Interviewer: The target is the nitrogen regulatory protein PII from Cyanophyceae: MLQPVKKVEIIVSYLEVPAVLKILKKNSIRGYTVINNVSGSGEHGYSGDDLITNSYIMIICTDLEMAEKLSNAMQPLLKKLGGIFIITDAQWIAH

The starting nanobody, numbered sequentially along its chain, is: QVQLQESGGGLVQAGGSLRLSCAASGNTSGLRIMGWYRQAPGKEREFVAAISIVGSTDYADSVKGRFTISRDNAKNTVYLQMNSLKPEDTAVYYCASLGSGYWGQGTQVTVSS

Predicted structure:
Amino acid sequence: MLQPVKKVEIIVSYLEVPAVLKILKKNSIRGYTVINNVSGSGEHGYSGDDLITNSYIMIICTDLEMAEKLSNAMQPLLKKLGGIFIITDAQWIAH
Amino acid sequence: QVQLQESGGGLVQAGGSLRLSCAASGNTSGLRIMGWYRQAPGKEREFVAAISIVGSTDYADSVKGRFTISRDNAKNTVYLQMNSLKPEDTAVYYCASLGSGYWGQGTQVTVSS
Repeated sequence: MLQPVKKVEIIVSYLEVPAVLKILKKNSIRGYTVINNVSGSGEHGYSGDDLITNSYIMIICTDLEMAEKLSNAMQPLLKKLGGIFIITDAQWIAH
Repeated sequence: QVQLQESGGGLVQAGGSLRLSCAASGNTSGLRIMGWYRQAPGKEREFVAAISIVGSTDYADSVKGRFTISRDNAKNTVYLQMNSLKPEDTAVYYCASLGSGYWGQGTQVTVSS
């Protein structure tokens, strides 16, 4: 059975993954996926060379309220560090 | 447009300590991740430690527990505290701005047995 959810995607420097995971824990988010060694380019600099990589973190939120709570918690960190936080509509297999 | 200047290198006996400094000048507003690399004669340059502007750190396995990276954002300065030094730590140590490609000229660290 498909159910609507919010998909949250976060891209930050690999150094910041522990800080992001701490924010997730403080907000009672237990499920996430991390993909390391991600390359890319943006306004906050180039990544994917020998010196530095990014990490991609995906979280499924069951409703918009949870996704907005996480967004508010992440905003101060992203202002200092740069990075990406996006929310998209999705459906997942509820089981 | 950014200059990085290392200091604090020198000769030290094995088991001793040194503290390296890296002062950044120029347009430092974009220096989010800073780090230390080292290169011994005849070897490739290797990662030592990195620190983000919010204090998140990473270390090479060979220095973990002995070296500590820190930064003072008000002074635009990054430090490397090196304890329990070994002869294999002998190298030129370079300060770098990760992601933006600025490098210092290096400071020599020599650890005698």

Designer: All structures and binding effects here are computed rather than measured, and they may be mistaken.

Interviewer: The first variant pairs Ser29Arg in the binder's CDR1 with Gly99Arg in CDR3. Ser29 has no steady target contact, and Gly99 only grazes the target's Tyr46 and Ile52. What happens?

Designer: The modelled interaction gets stronger, so this becomes the baseline, the design to beat. Arg99 forms a salt bridge with target Asp50, lies against Ile52 and hydrogen-bonds to Asn54. Binder Leu98 also gains a backbone hydrogen bond with target Leu51. Arg29 finds no steady partner, so Arg99 is the likelier contributor, though the two arrive together.

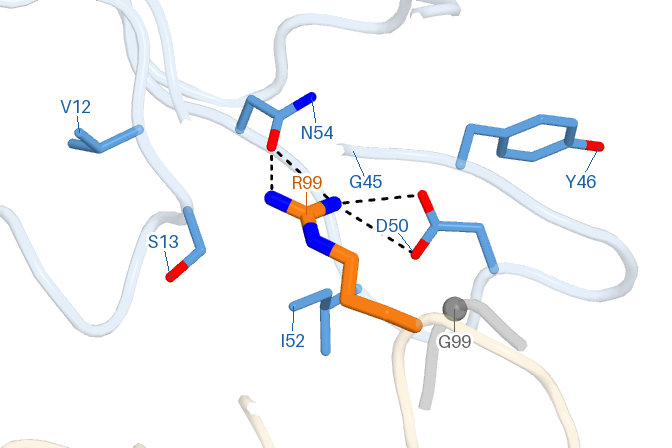
Gly99Arg near target Asp50, Ile52 and Asn54, with the old side chain gray, the new one orange and target residues blue. Here and below, any dashes link polar atoms that lie close in one sampled model; the text counts only contacts that most of the models share.

Interviewer: What about Leu98Asp in CDR3? Besides that backbone bond, the leucine rests against target Leu51 and Ile52.

Designer: It weakens the modelled interaction and is dropped. Asp98 keeps Ile52 but loses Leu51, and neighbouring Arg99 loses its salt bridge. A charged group probably suits this greasy patch poorly.

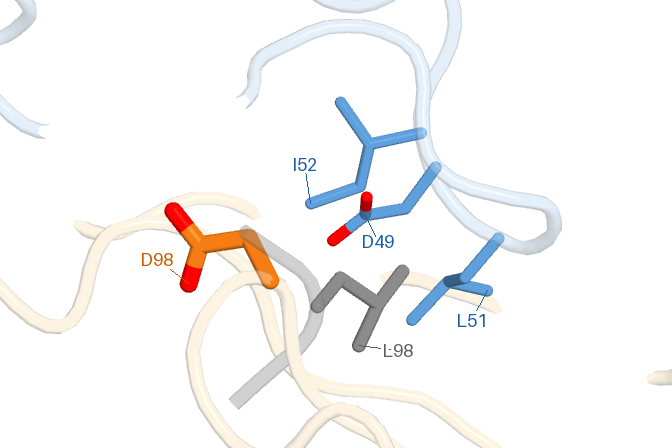
Leu98Asp beside target Asp49, Leu51 and Ile52.

Interviewer: In CDR2, Thr57 just brushes target Leu15. How does Thr57Asp fare?

Designer: The modelled interaction is about the same, and the baseline stays. The aspartate also only skims Leu15, which suggests a peripheral position with room for a charge.

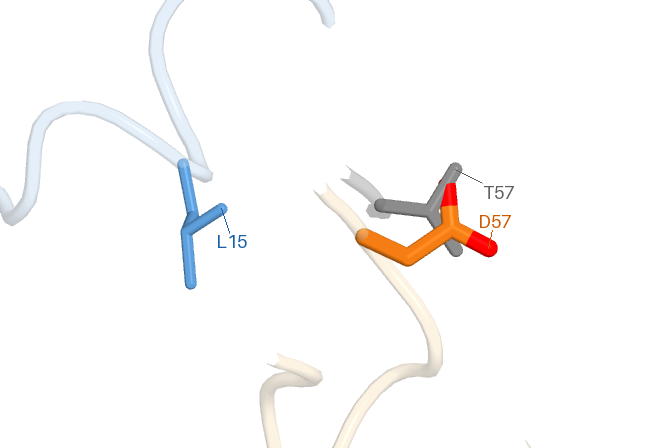
Thr57Asp near target Leu15.

Interviewer: And Ser56Ala, next door? That serine touches target Leu15 and hydrogen-bonds to Glu16.

Designer: There is little change in the modelled interaction, so Ser56 remains. Alanine still meets Leu15 but cannot bond to Glu16, and the binder's Arg99 salt bridge disappears too. Apparently the design can tolerate losing those contacts.

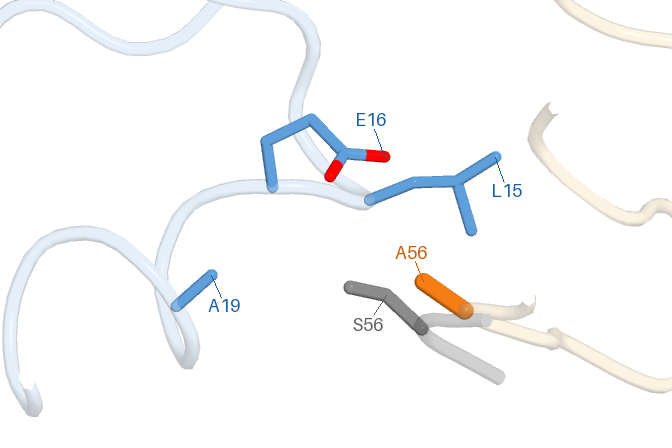
Ser56Ala with target Leu15, Glu16 and Ala19.

Interviewer: Now take Ile53Asp and Asp58Leu in CDR2, with Ser100Asn in CDR3. Ile53 sits against target Lys80 and Leu81, Asp58 leans on Tyr14 and hydrogen-bonds to it, and Ser100 grazes Ser47 and Asp49.

Designer: The modelled interaction gets far weaker, and none is kept. The binder has no reliable placement, so I can't describe new contacts. Putting a charge against Leu81 or losing the Tyr14 bond could each be costly.

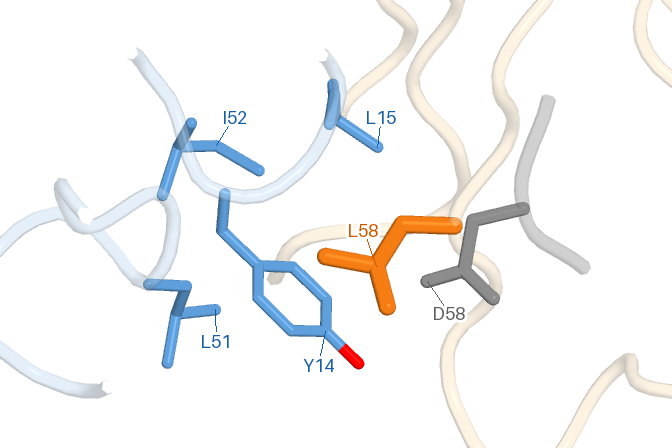
Asp58Leu near target Tyr14 and Leu15.

Interviewer: Suppose Asp58Pro removes that Tyr14 partner, while Arg99Tyr replaces the arginine contacting target Asp50, Ile52 and Asn54?

Designer: The baseline stays, because the modelled interaction is much weaker. No trustworthy pose emerges. Proline has no side-chain group for hydrogen bonding and tyrosine has no positive charge, but I can't separate their effects.

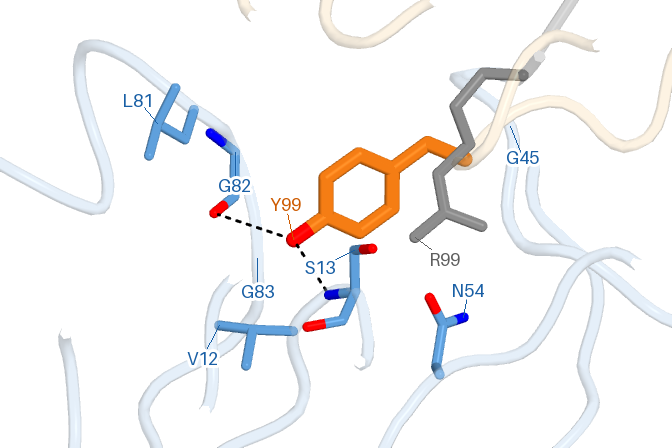
Arg99Tyr near target Val12, Ser13 and Asn54.

Interviewer: Another variant combines Ile53Thr, Asp58Asn and Gly101Ser. Ile53 meets target Lys80 and Leu81, Asp58 meets Tyr14, and Gly101 in CDR3 shares a backbone hydrogen bond with Asp49. What do they do?

Designer: They sharply weaken the modelled interaction and are set aside. The binder's position becomes uncertain. Threonine offers less hydrophobic surface, asparagine removes a charge and serine may restrict the loop, so any could be responsible.

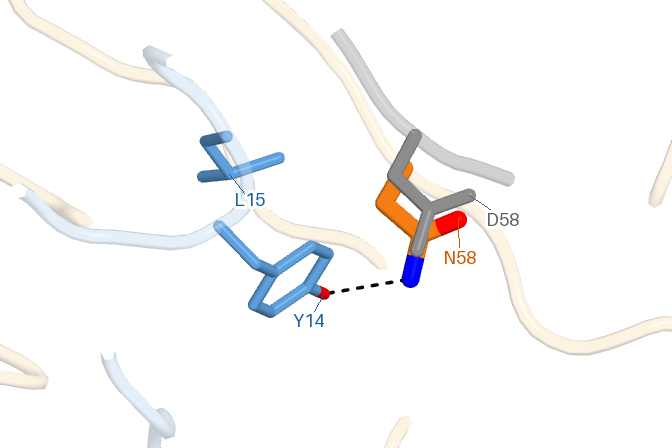
Asp58Asn beside target Tyr14 and Leu15.

Interviewer: What does Asp58Ala do alone to the residue bonded to target Tyr14?

Designer: The modelled interaction gets weaker, so Asp58 stays. Alanine still touches Tyr14 but loses the hydrogen bond. Further away, binder Leu98 lets go of target Leu51, and Arg99 loses its salt bridge. This single replacement shows that the aspartate contributes, perhaps by helping to seat the whole binder.

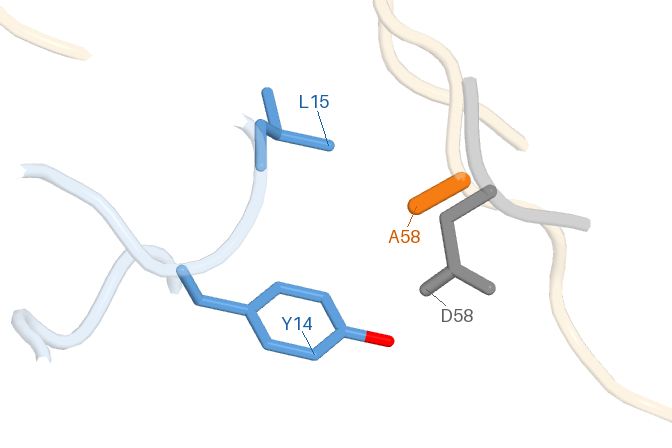
Asp58Ala beside target Tyr14 and Leu15.

Interviewer: Consider Arg32Tyr in CDR1 with Ser52Asn and Val54Asp in CDR2. Arg32 bonds to target Lys80's backbone and touches Leu81, Ser52 hydrogen-bonds to Glu16, and Val54 nestles among Leu77, Lys80 and Leu81.

Designer: A far weaker modelled interaction rules this variant out. There is no dependable pose to inspect. An aspartate among leucines is a plausible problem, although either of the other replacements may matter.

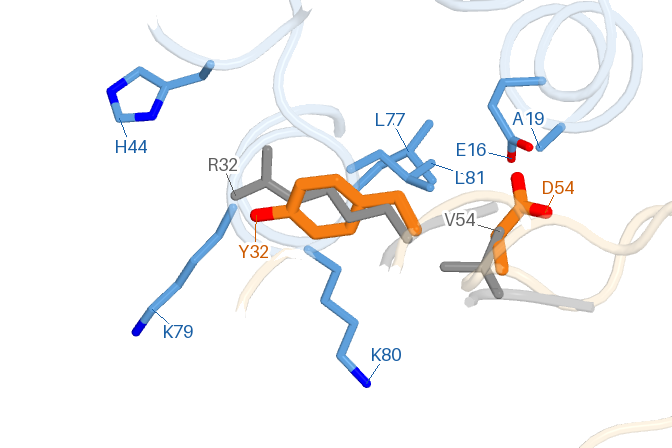
Arg32Tyr and Val54Asp laid onto the baseline's pose, near target His44, Leu77, Lys80 and Leu81.

Interviewer: How about Met34Leu in CDR1, where the methionine has no steady contact with the target?

Designer: The modelled interaction gets stronger, and Leu34 joins the baseline. It has no steady target contact either, so the contacts don't explain the gain. This position usually faces a nanobody's core, where leucine might support the loops differently.

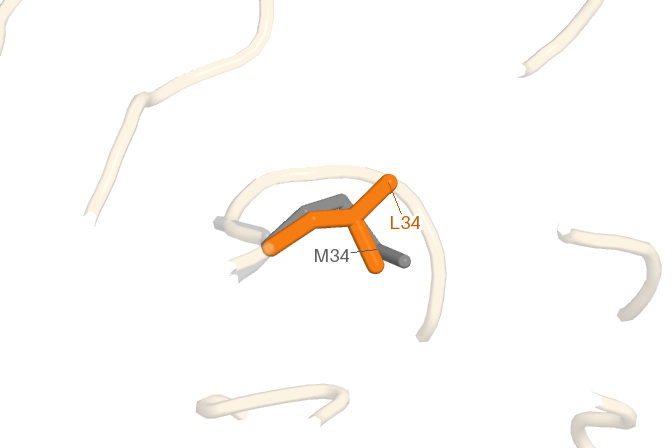
Met34Leu, with no target residue close enough to draw.

Interviewer: Arg29Ser and Arg99Gly restore the starting residues, alongside Ala50Val in CDR2. Arg29 now grazes target Asp50, Arg99 pairs with Asp50 and Asn54, and Ala50 skims Leu15. What follows?

Designer: The modelled interaction weakens greatly, and the baseline is unchanged. Val50 does settle against target Leu15, but Gly99 cannot make the arginine's bonds, and binder Leu98 and Gly101 lose their backbone bonds. That fits a role for Arg99 in holding CDR3, without isolating it.

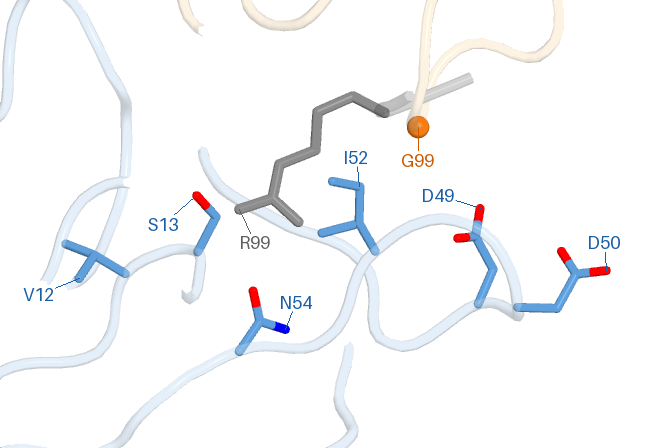
Arg99Gly near target Asp49, Asp50, Ile52 and Asn54.

Interviewer: Within CDR2, what about Ser52Asp, Val54Ile and Ser56Phe? Both serines bond to target Glu16, Ser56 also touches Leu15, and Val54 contacts Leu77, Lys80 and Leu81.

Designer: Together they give a weaker modelled interaction and aren't carried forward. Asp52 touches target Leu81 but puts its negative charge near Glu16, Ile54 loses Leu77, and Phe56 meets Ala19 instead of the serine's partners. Repulsion from Glu16 is a reasonable suspect.

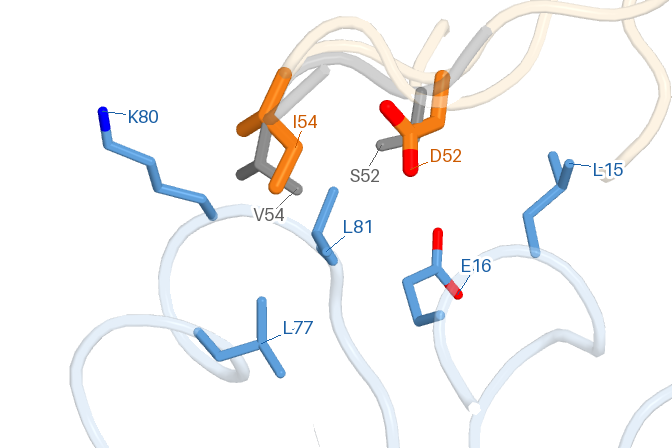
Val54Ile and Ser52Asp near target Glu16, Leu77, Lys80 and Leu81.

Interviewer: Next come Arg29Lys, Leu98Met and Ser100Gly. Arg29 brushes target Asp50, Leu98 has its backbone bond to Leu51 and rests on Leu51 and Ile52, and Ser100 grazes Asp49 and Asp50.

Designer: This time the modelled interaction is stronger, and all three enter the baseline. Met98 preserves the leucine's contacts, Gly100 adds a hydrogen bond from its backbone to target Asp50, and Lys29 merely skims Tyr46. Glycine's flexibility may let the loop fit more closely, but the credit belongs to the set.

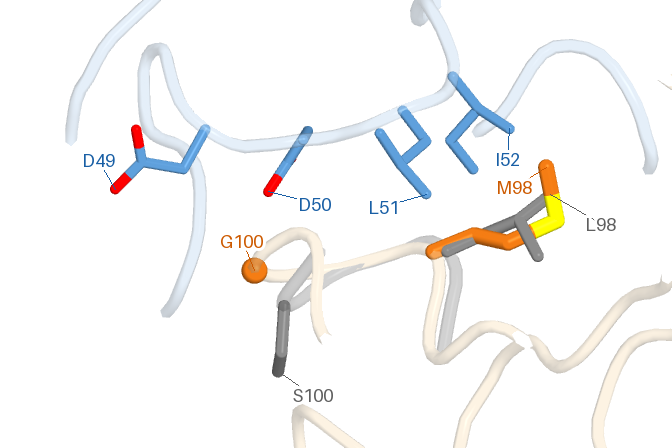
Leu98Met and Ser100Gly with target Asp49, Asp50, Leu51 and Ile52.

Interviewer: From there, what do Lys29Arg, Arg32Leu and Ser52Asp do? Lys29 grazes target Tyr46, Arg32 lies against Leu81, and Ser52 bonds to Glu16.

Designer: They leave the modelled interaction far weaker, so none is adopted. The binder finds no convincing placement. An acid facing Glu16 is again suspect, though this variant alone can't establish that.

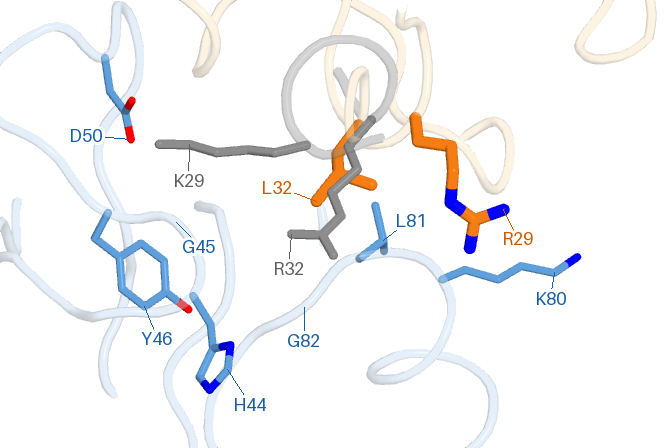
Arg32Leu and Lys29Arg laid onto the baseline's pose, near target His44, Tyr46, Asp50 and Leu81.

Interviewer: And Ile33Leu in CDR1 with Ser56Gly and Asp58Asn? Ile33 touches target Leu15 and Ile52, Ser56 meets Leu15 and Glu16, and Asp58 bonds to Tyr14.

Designer: The modelled interaction gets much weaker, and the baseline holds. Leu33 loses target Leu15, and Gly56 hardly reaches it. The pose shifts, with binder Ile53 leaving target Leu81 and binder Val54 leaving Leu77 and Lys80, while new contacts form elsewhere. Asn58 keeps the Tyr14 bond, so that bond alone isn't enough. Looser packing around Leu15 may let the binder slide.

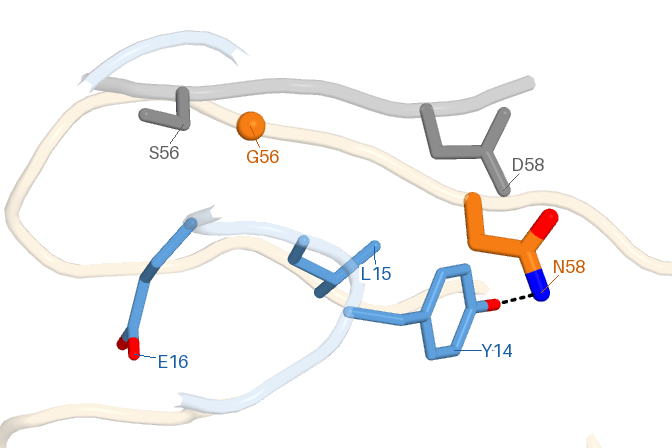
Asp58Asn and Ser56Gly with target Tyr14, Leu15 and Glu16.

Interviewer: What happens with Ile51Lys, Ser52Phe and Arg99Ile? The binder's Ile51, in CDR2, brushes target Leu15, while Ser52 bonds to Glu16 and Arg99 to Asp50 and Asn54.

Designer: The variant is dropped for a large weakening of the modelled interaction. No reliable pose results. Hydrophobic side chains replace polar partners of the target, and the lysine may disturb the binder's own packing, so the cause is unresolved.

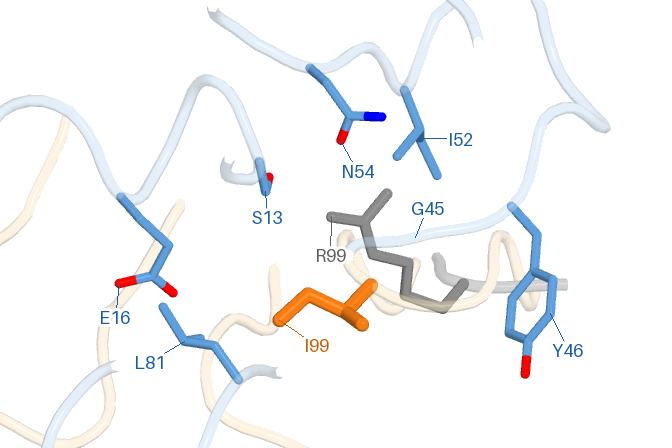
Arg99Ile near target Ser13, Ile52 and Asn54.

Interviewer: What about Lys29Arg and Arg32Leu with Ser52 left in place? The old residues again graze target Tyr46 and rest on Leu81, respectively.

Designer: The modelled interaction is essentially unchanged, so the baseline stays. Leu32 keeps the Leu81 contact. Arg29 bonds to target His44's backbone, touches Gly45 and forms a salt bridge with Asp50, without a net gain. The earlier variant with this pair differs only by Ser52Asp, which pins its large loss on that replacement, probably through repulsion from Glu16.

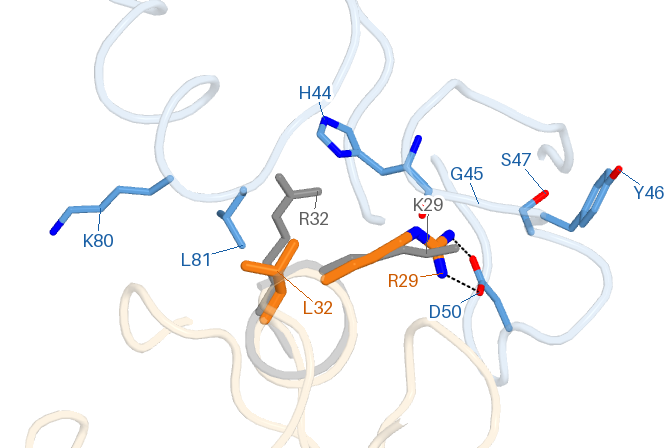
Lys29Arg and Arg32Leu near target His44, Gly45, Asp50 and Leu81.

Interviewer: And Lys29Arg with Val54Ile, where the lysine skims target Tyr46 and the valine sits among Leu77, Lys80 and Leu81?

Designer: The modelled interaction holds about level, and neither is kept. Arg29 again reaches target His44, Gly45 and Asp50. Ile54 retains the valine's partners and adds Glu16. The site seems to accept a slightly larger hydrophobic residue, but extra contacts need not improve the prediction.

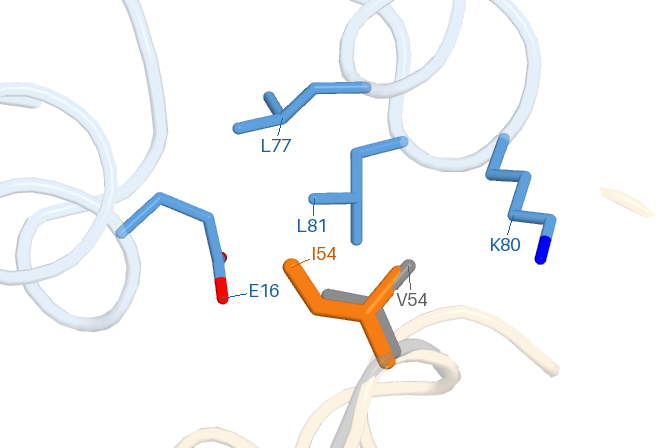
Val54Ile with target Glu16, Leu77, Lys80 and Leu81.

Interviewer: Which design comes out best overall?

Designer: The one carrying Ser29Lys, Met34Leu, Leu98Met, Gly99Arg and Ser100Gly. Its modelled interaction is far stronger than the starting design's, and its predicted interface is moderately confident.

Its sequence is: QVQLQESGGGLVQAGGSLRLSCAASGNTKGLRILGWYRQAPGKEREFVAAISIVGSTDYADSVKGRFTISRDNAKNTVYLQMNSLKPEDTAVYYCASMRGGYWGQGTQVTVSS

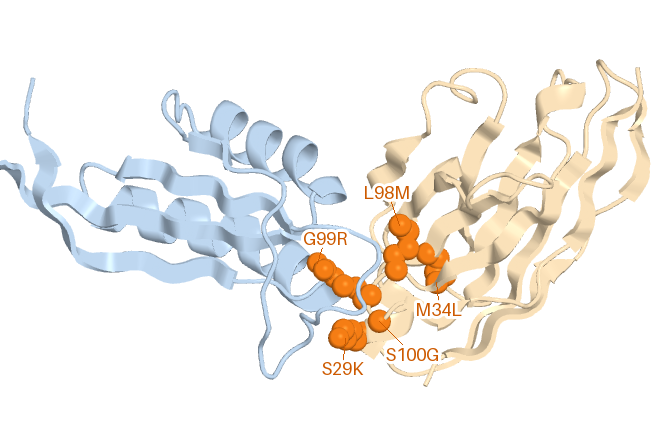
The final complex, with the target pale blue, the binder pale orange and side chains that differ from the start as orange spheres.

Interviewer: So what does this target want from a binder?

Designer: The predictions favor hydrophobic side chains on its greasy patches. Binder Met98 and the framework's Tyr37 and Trp103 cover target Leu51, Ile33 spans target Leu15 and Ile52, and binder Ile53 and Val54 meet the helix carrying Lys80 and Leu81.

Around those, they favor matched polar partners: binder Asp58 for target Tyr14, a small neutral Ser52 for Glu16, and Arg99 for Asp50 and Asn54. The backbone of binder Met98, Gly100 and Gly101 bonds to the target loop from Asp49 to Leu51, and leucine is preferred to methionine at binder position 34. Binder positions 29, 32, 56 and 57 appear more forgiving.

The predictions argue most directly against aspartate at binder position 52 or 98, and against trimming Asp58 to alanine. Every variant that replaces Arg99 or makes Ile53 polar also has much weaker predicted binding, though always with other replacements present.